Target, a transglycosylase SLT domain-containing protein: MEVSRELSIDPNYIMACIALETGKTFRTDIKNPGSSATGLIQFMDDTAKDLGTTTRQLRAMNHVEQMEYVKRYFKMQADNVGVSTEQWTLEDVYYSIFRPKTILLGPNDVVYQRSDGDYYSKNQYHDRNSDWKITKNEIAENIRINYNLGIPEAG

Starting minibinder: DDELIEEFKRFFRRNANSPAEERRSRPMLALFAIFAERFGGEGGRSLLRFLRSLTKAILDSDDDDFFFFFS

The two are predicted to dock like this:
Amino acid sequence: MEVSRELSIDPNYIMACIALETGKTFRTDIKNPGSSATGLIQFMDDTAKDLGTTTRQLRAMNHVEQMEYVKRYFKMQADNVGVSTEQWTLEDVYYSIFRPKTILLGPNDVVYQRSDGDYYSKNQYHDRNSDWKITKNEIAENIRINYNLGIPEAG
Amino acid sequence: DDELIEEFKRFFRRNANSPAEERRSRPMLALFAIFAERFGGEGGRSLLRFLRSLTKAILDSDDDDFFFFFS
Repeated sequence: MEVSRELSIDPNYIMACIALETGKTFRTDIKNPGSSATGLIQFMDDTAKDLGTTTRQLRAMNHVEQMEYVKRYFKMQADNVGVSTEQWTLEDVYYSIFRPKTILLGPNDVVYQRSDGDYYSKNQYHDRNSDWKITKNEIAENIRINYNLGIPEAG
Repeated sequence: DDELIEEFKRFFRRNANSPAEERRSRPMLALFAIFAERFGGEGGRSLLRFLRSLTKAILDSDDDDFFFFFS
């Protein structure tokens, strides 16, 4: 089953996001040491449960098997957000992995700020201007940088 | 498709600086095969170009650059 054709998502977008999430290893068994995040798109325990599996089971899957769950994940989040995957930009694919409802925000909307506690501190690397606020557009910078490695730079 | 996959394997062998770097290509090749089988032709070629550029950037950086964005 063709994941990108079923979802109408550019496979370059998916590969760029997997590269970012796996530290460019593209391994199905990569686990974040600080959380339950596991695999190609760093599935969390709660997410795995919603998809009818576990992070332990996901970690044991080959690429074909785990990509089926990646497909199901994107479909589930598109339904939850109310925006079809065919409308998703590169940034939206990443937002769907990071925090799906971010797709609905404006580019300068604040996603996390210092008063959000652990949500802010765990994501502080996105706060590029160190103003204690993480905006939608700031979150997208890392995926844009990563994606641009796969295309020729204009400057 | 098989021709695109073999082309990517040749690219990786030519550009990897160590056996460890060449072995790192296996997970990416597995994903490429999943997508390329369904696209074929122009779609598969576009993904190949994307992954070759990405791979070259990865292989040309030192190990510290590898973790700059992704750890």

Every structure and binding outcome here came from computation, and none was measured.

## Leu47

With binder leucine 47 changed to tyrosine, predicted binding came out far weaker than for the parent sequence, here the starting design. Leu47, in helix 3, had rested against target Pro11 and Asn12, and the mutant could not be placed reliably. The aromatic ring was probably too bulky for this spot.

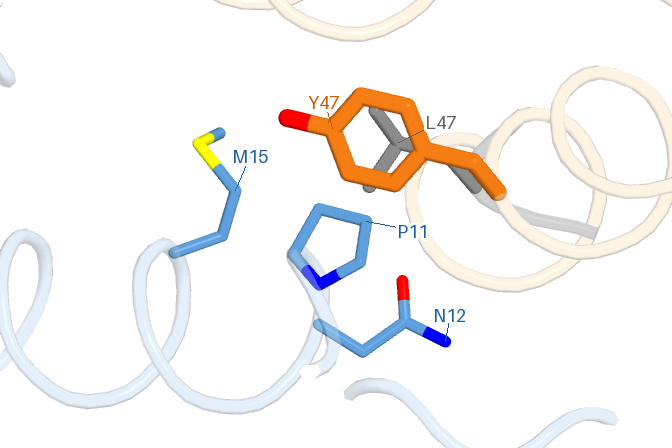
Leucine 47 to tyrosine, with the old side chain gray, the new one orange, and target Pro11, Asn12 and Met15 blue. The close-ups each come from a single predicted structure, whose polar contacts are dashed; some don't hold up in repeat predictions, and the text doesn't count them.

## Phe50

Engineered into the parent sequence, phenylalanine 50 to aspartate greatly loosened modelled binding. The helix 3 ring had lain against target Asn12, Tyr147 and Gly150, and no dependable complex emerged without it. A short, charged side chain presumably could not cover the same surface.

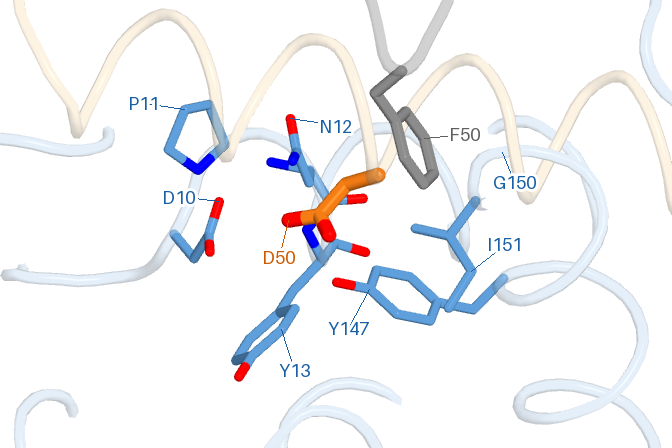
Phenylalanine 50 to aspartate, laid onto the parent's pose, near target Asn12, Tyr147 and Gly150.

## Arg38

Taken alone, arginine 38 to methionine was predicted to tighten binding, and this mutant became the parent sequence. The helix 2 residue traded contact with target Glu2 for packing against Lys71, while binder Leu47 gained target Met15. An uncharged side chain may have suited the lysine's neighborhood better than a positive one.

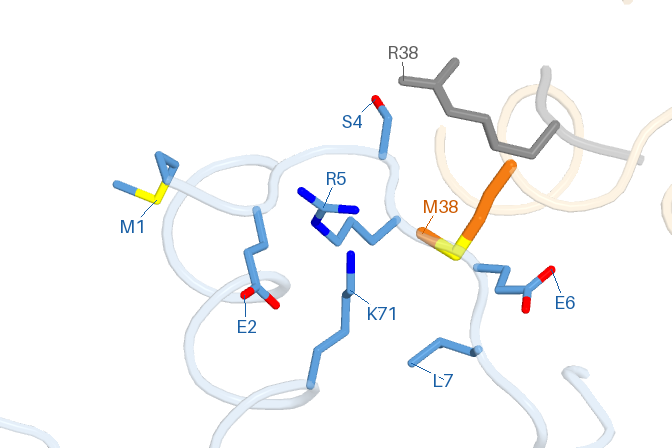
Arginine 38 to methionine, with target Glu2, Ser4, Leu7 and Lys71.

## Leu31

The leucine 31 to lysine mutant behaved as a severely compromised binder in the prediction. From helix 2, Leu31 had nestled among target Met15, Ile18, Phe26, Leu40, His63 and Met67. The mutant's placement was uncertain, probably because burying a charge in this largely hydrophobic pocket was too costly.

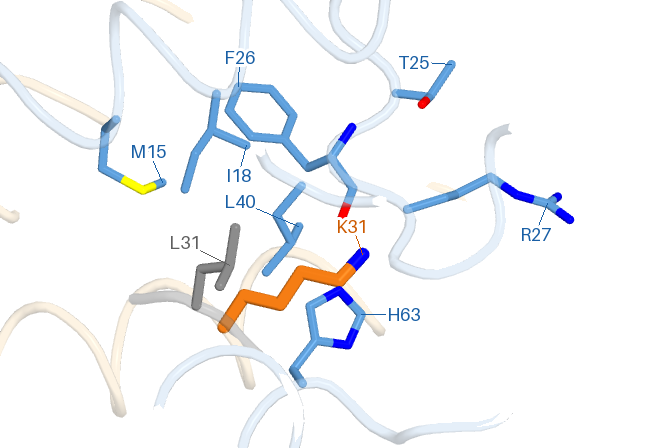
Leucine 31 to lysine, laid onto the parent's pose, among target Met15, Ile18, Phe26, Leu40 and His63.

## Ala30

Under the alanine 30 to proline substitution, the computed interface became much weaker. Ala30 had sat against target His63, and the mutant found no convincing binding position. Proline lacks the backbone amide hydrogen that a helix relies on, so it may have distorted helix 2 right beside binder Leu31.

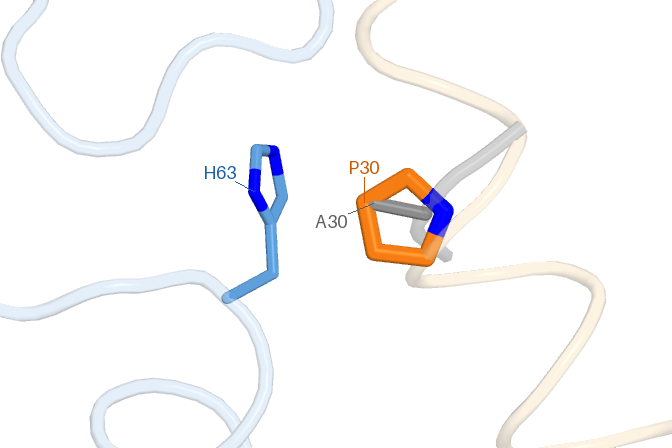
Alanine 30 to proline, beside target His63.

## Leu47 again

In the leucine 47 to glutamate mutant, predicted recognition of the target was far poorer. Leucine's packing against target Pro11, Asn12 and Met15 gave way to an uncertain complex. Together with the tyrosine result, this suggested a site that needed a nonpolar side chain of moderate size.

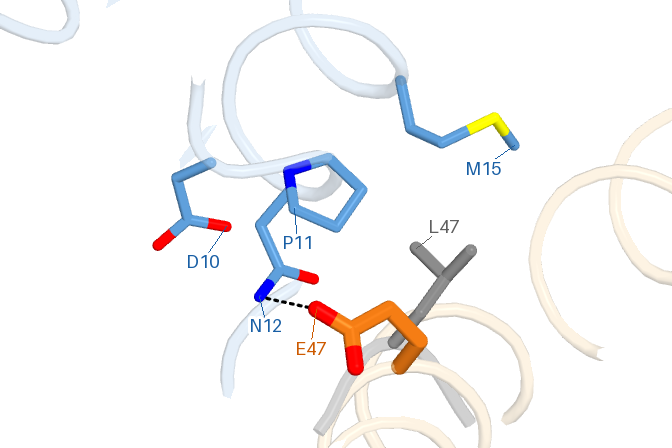
Leucine 47 to glutamate, with target Asp10, Pro11, Asn12 and Met15.

## Ser53

With serine 53 changed to aspartate, modelled binding came out far weaker than for the parent sequence. Either residue touched target Gly150 from helix 3, although binder Pro27 lost its contact with target Arg27. That small difference did not explain so large a drop, but a negative charge may have been poorly tolerated against the target backbone.

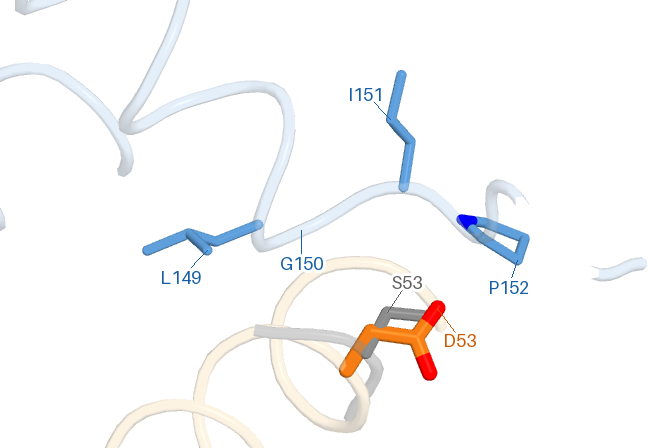
Serine 53 to aspartate, beside target Leu149, Gly150, Ile151 and Pro152.

## Ile34

Introduced into the parent sequence, isoleucine 34 to valine roughly preserved predicted binding and was not retained. The smaller helix 2 residue still reached target His63, Val64 and Met67, so the extra carbon seemed dispensable. Other shifts, including a new hydrogen bond from the binder's Pro27 backbone to target His63, brought no net benefit.

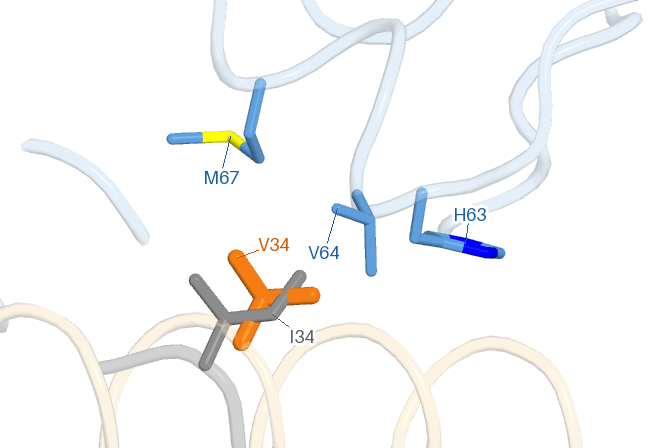
Isoleucine 34 to valine, with target His63, Val64 and Met67.

## Ile58

On its own, isoleucine 58 to aspartate gave a mutant expected to bind much less tightly than the parent sequence. Ile58, in helix 3, had leaned on target Lys24. Although aspartate can pair with lysine, no reliable complex formed, suggesting that nonpolar packing along the lysine's carbon chain was what mattered.

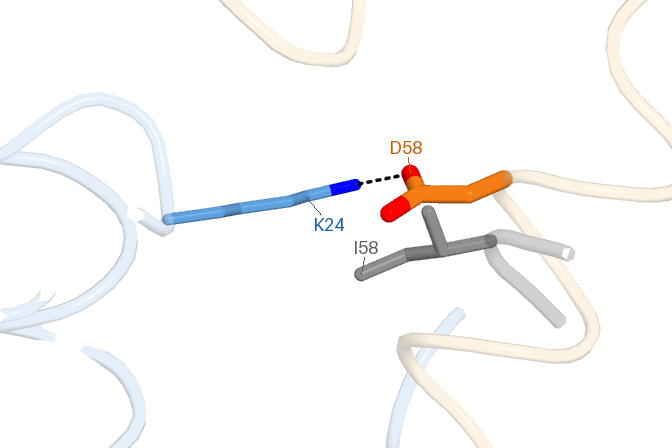
Isoleucine 58 to aspartate, beside target Lys24.

## Leu54

The leucine 54 to tyrosine mutant behaved as an improved binder in the model and became the parent sequence. Leu54 had reached only target Leu149 from helix 3. Tyrosine extended the packing to target Ala19, Lys24, Asn146 and Gly150, hydrogen bonded to Asn146, and made a backbone-to-backbone hydrogen bond with Leu149. The larger, polar-tipped ring probably filled unused space, outweighing the loss of contact between binder Leu47 and target Pro11.

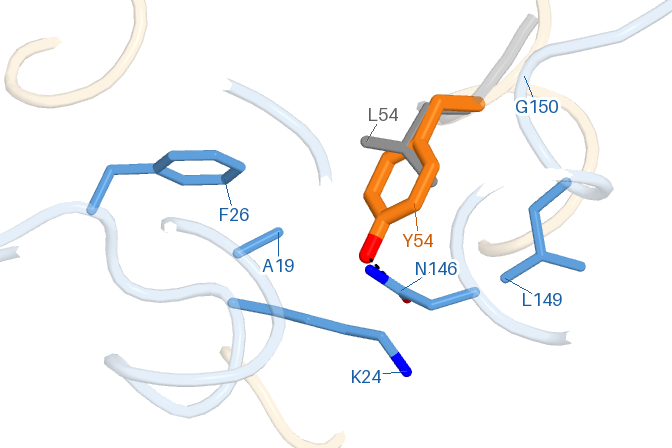
Leucine 54 to tyrosine, among target Ala19, Lys24, Asn146, Leu149 and Gly150.

## Ser71

Under the serine 71 to histidine substitution, the predicted interface became neither clearly stronger nor weaker, and the parent sequence stood. Serine, at the end of the binder's C-terminal loop, had made no lasting contact. Histidine only grazed target Asn32, apparently too lightly to matter.

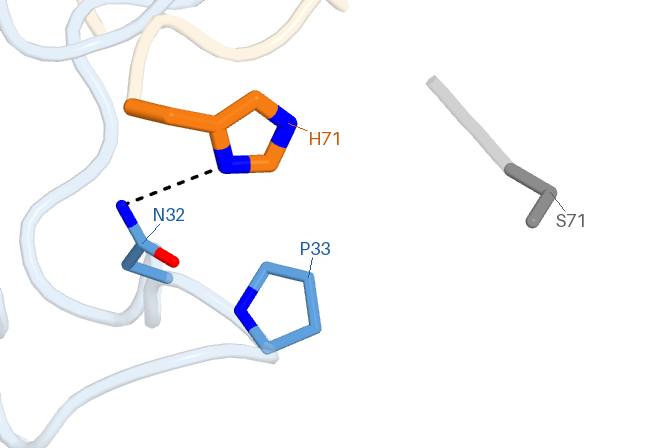
Serine 71 to histidine, with the parent laid onto the new pose, near target Asn32 and Pro33.

## Asp63

In the aspartate 63 to leucine mutant, computed recognition of the target was intact but no better, so the substitution was not kept. This loop position, previously without a stable partner, gained a hydrogen bond to target Lys24. The bond came from the binder's backbone, and the leucine side chain seemed to add little.

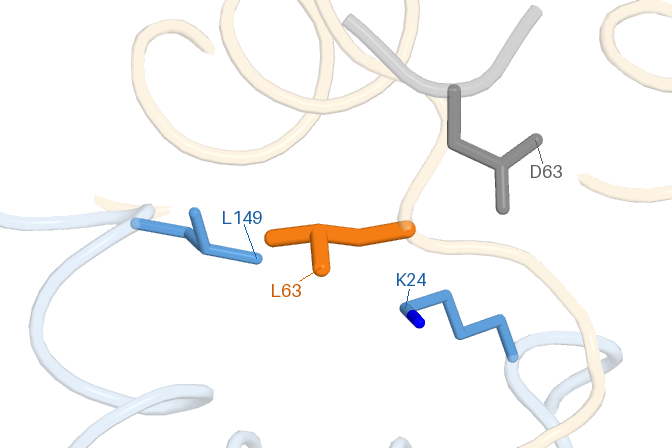
Aspartate 63 to leucine, with the parent laid onto the new pose, near target Lys24 and Leu149.

## Phe68

With phenylalanine 68 changed to glutamate, predicted binding came out about equal to that of the parent sequence, which stayed in place. Neither loop residue engaged the target consistently, which probably explained why such different chemistry was tolerated. Elsewhere, binder Leu47 regained target Pro11.

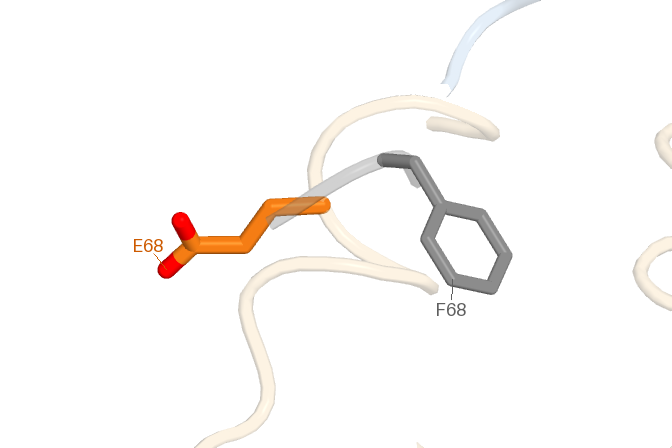
Phenylalanine 68 to glutamate, with the parent laid onto the new pose and no target residue near enough to draw.

## Met28, Phe32 and Ile58

Engineered together into the parent sequence, methionine 28 to alanine, phenylalanine 32 to glycine and isoleucine 58 to alanine sharply loosened modelled binding. In helix 2, Met28 had contacted target Phe26 and Phe32 had brushed target Met15, while Ile58 in helix 3 had met target Lys24. The mutant could not be positioned with confidence. Smaller side chains probably removed packing, and glycine may have destabilized the helix, but the effects could not be separated.

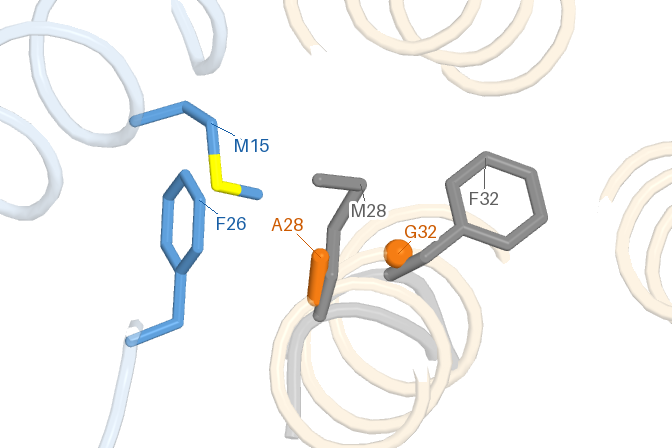
Methionine 28 to alanine and phenylalanine 32 to glycine, with target Met15 and Phe26.

## Leu51, Phe68 and Ser71

Taken together, leucine 51 to glutamine, phenylalanine 68 to lysine and serine 71 to tryptophan were predicted to weaken binding greatly. In helix 3, Gln51 pressed against target Met15, which leucine had only skimmed, and both loop positions remained without steady partners. Binder Tyr54 lost its packing with target Lys24 and its backbone bond with target Leu149. A polar amide against methionine was a plausible cause, although that substitution was never tested alone.

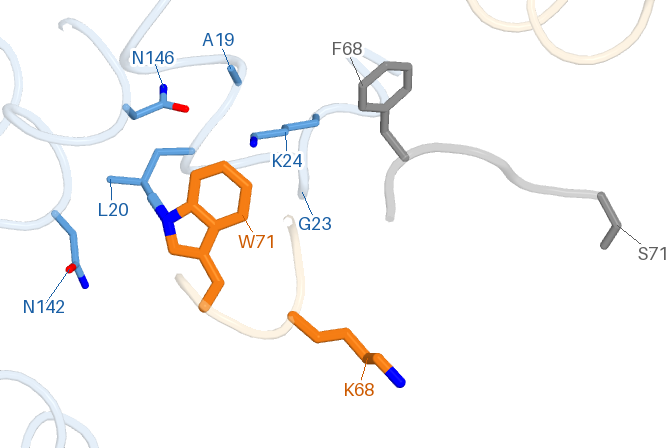
Serine 71 to tryptophan and phenylalanine 68 to lysine, with the parent laid onto the new pose, near target Leu20, Gly23, Lys24 and Asn142.

## Ser53 again

The serine 53 to asparagine mutant behaved in the prediction as roughly equivalent to the parent sequence and was not carried forward. Asparagine kept the contact with target Gly150 and added a hydrogen bond to its backbone, while binder Met38 picked up target Val3. Because asparagine and aspartate are similar in size, charge seemed the likelier reason for the earlier drop here.

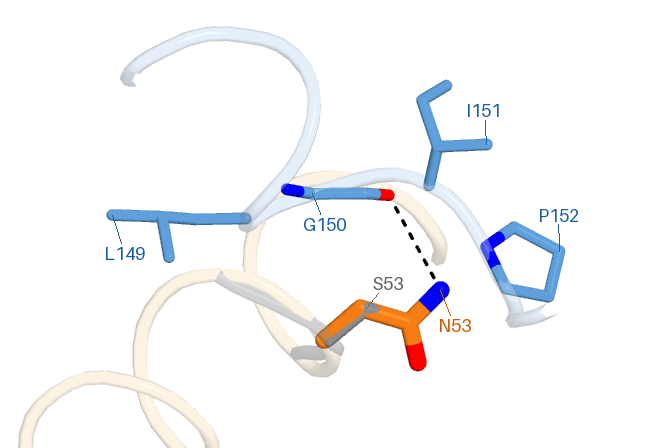
Serine 53 to asparagine, beside target Leu149, Gly150, Ile151 and Pro152.

## Pro27, Phe39 and Ser71

Under the combination of proline 27 to asparagine, phenylalanine 39 to tyrosine and serine 71 to histidine, the computed interface became stronger, and all three were kept. In helix 2, Pro27 had touched target Phe26 and Arg27, whereas Asn27 met target Phe26 and His63 and hydrogen bonded to the backbone of target Thr25. Tyr39, in the same helix, retained target Pro11 and exchanged contact with target Leu7 for a hydrogen bond to the backbone of target Ile9.

Unlike the unengaged serine, His71 hydrogen bonded to target Glu21 and lay against target Ile97 and Phe98. Binder Arg24 also gained target Phe26, and binder Leu47 recovered target Pro11. The new hydrogen bonds may have helped, but no single substitution could be credited, and His71 alone had made little difference.

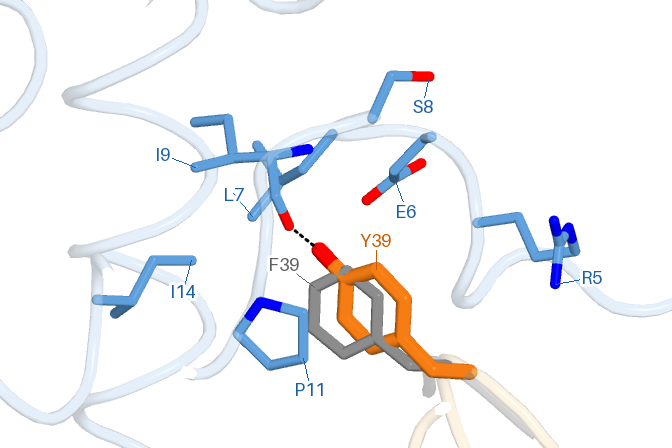
Phenylalanine 39 to tyrosine, with target Leu7, Ile9, Pro11 and Ile14.

## Final design

The best design overall was this last mutant: DDELIEEFKRFFRRNANSPAEERRSRNMLALFAIFAEMYGGEGGRSLLRFLRSYTKAILDSDDDDFFFFFH

It carried Asn27, Met38, Tyr39, Tyr54 and His71, had a confidently modelled interface, and was predicted to bind far better than the starting minibinder.

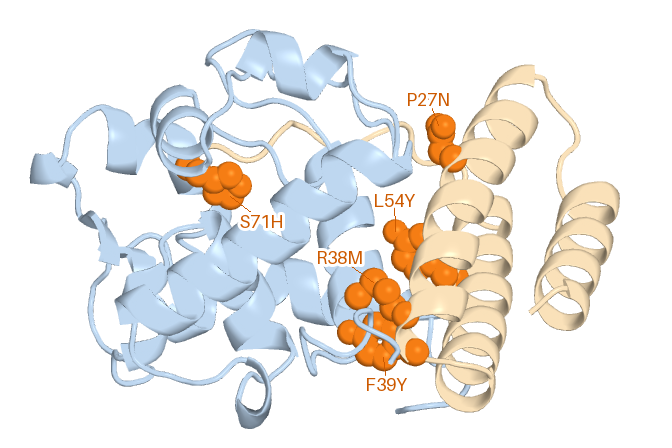
The final complex, with the target pale blue, the binder pale orange, and side chains that differ from the start as orange spheres.

## What the predictions favored

The predictions favored a hydrophobic face across binder helices 2 and 3. On helix 2, Leu31 occupied the pocket around target Met15, Ile18 and Phe26, flanked by binder Met28 and Phe35. Position 34 accepted isoleucine or valine, and methionine outperformed arginine at 38. Helix 3 did best with leucine at 47, phenylalanine at 50, isoleucine at 58 and a tyrosine at 54 that both packed and hydrogen bonded. Asn27, Tyr39 and His71 were favored as a set, while position 53 accepted neutral serine or asparagine.

The changes to avoid were charges at binder positions 31, 47, 50 and 58, aspartate at 53, a bulky ring at 47 and proline at 30. Shrinking 28, 32 and 58 together was also disfavored, as was the combination of Gln51, Lys68 and Trp71. Single substitutions in the C-terminal loop left predicted binding about the same, although that loop lay along the target in the final model.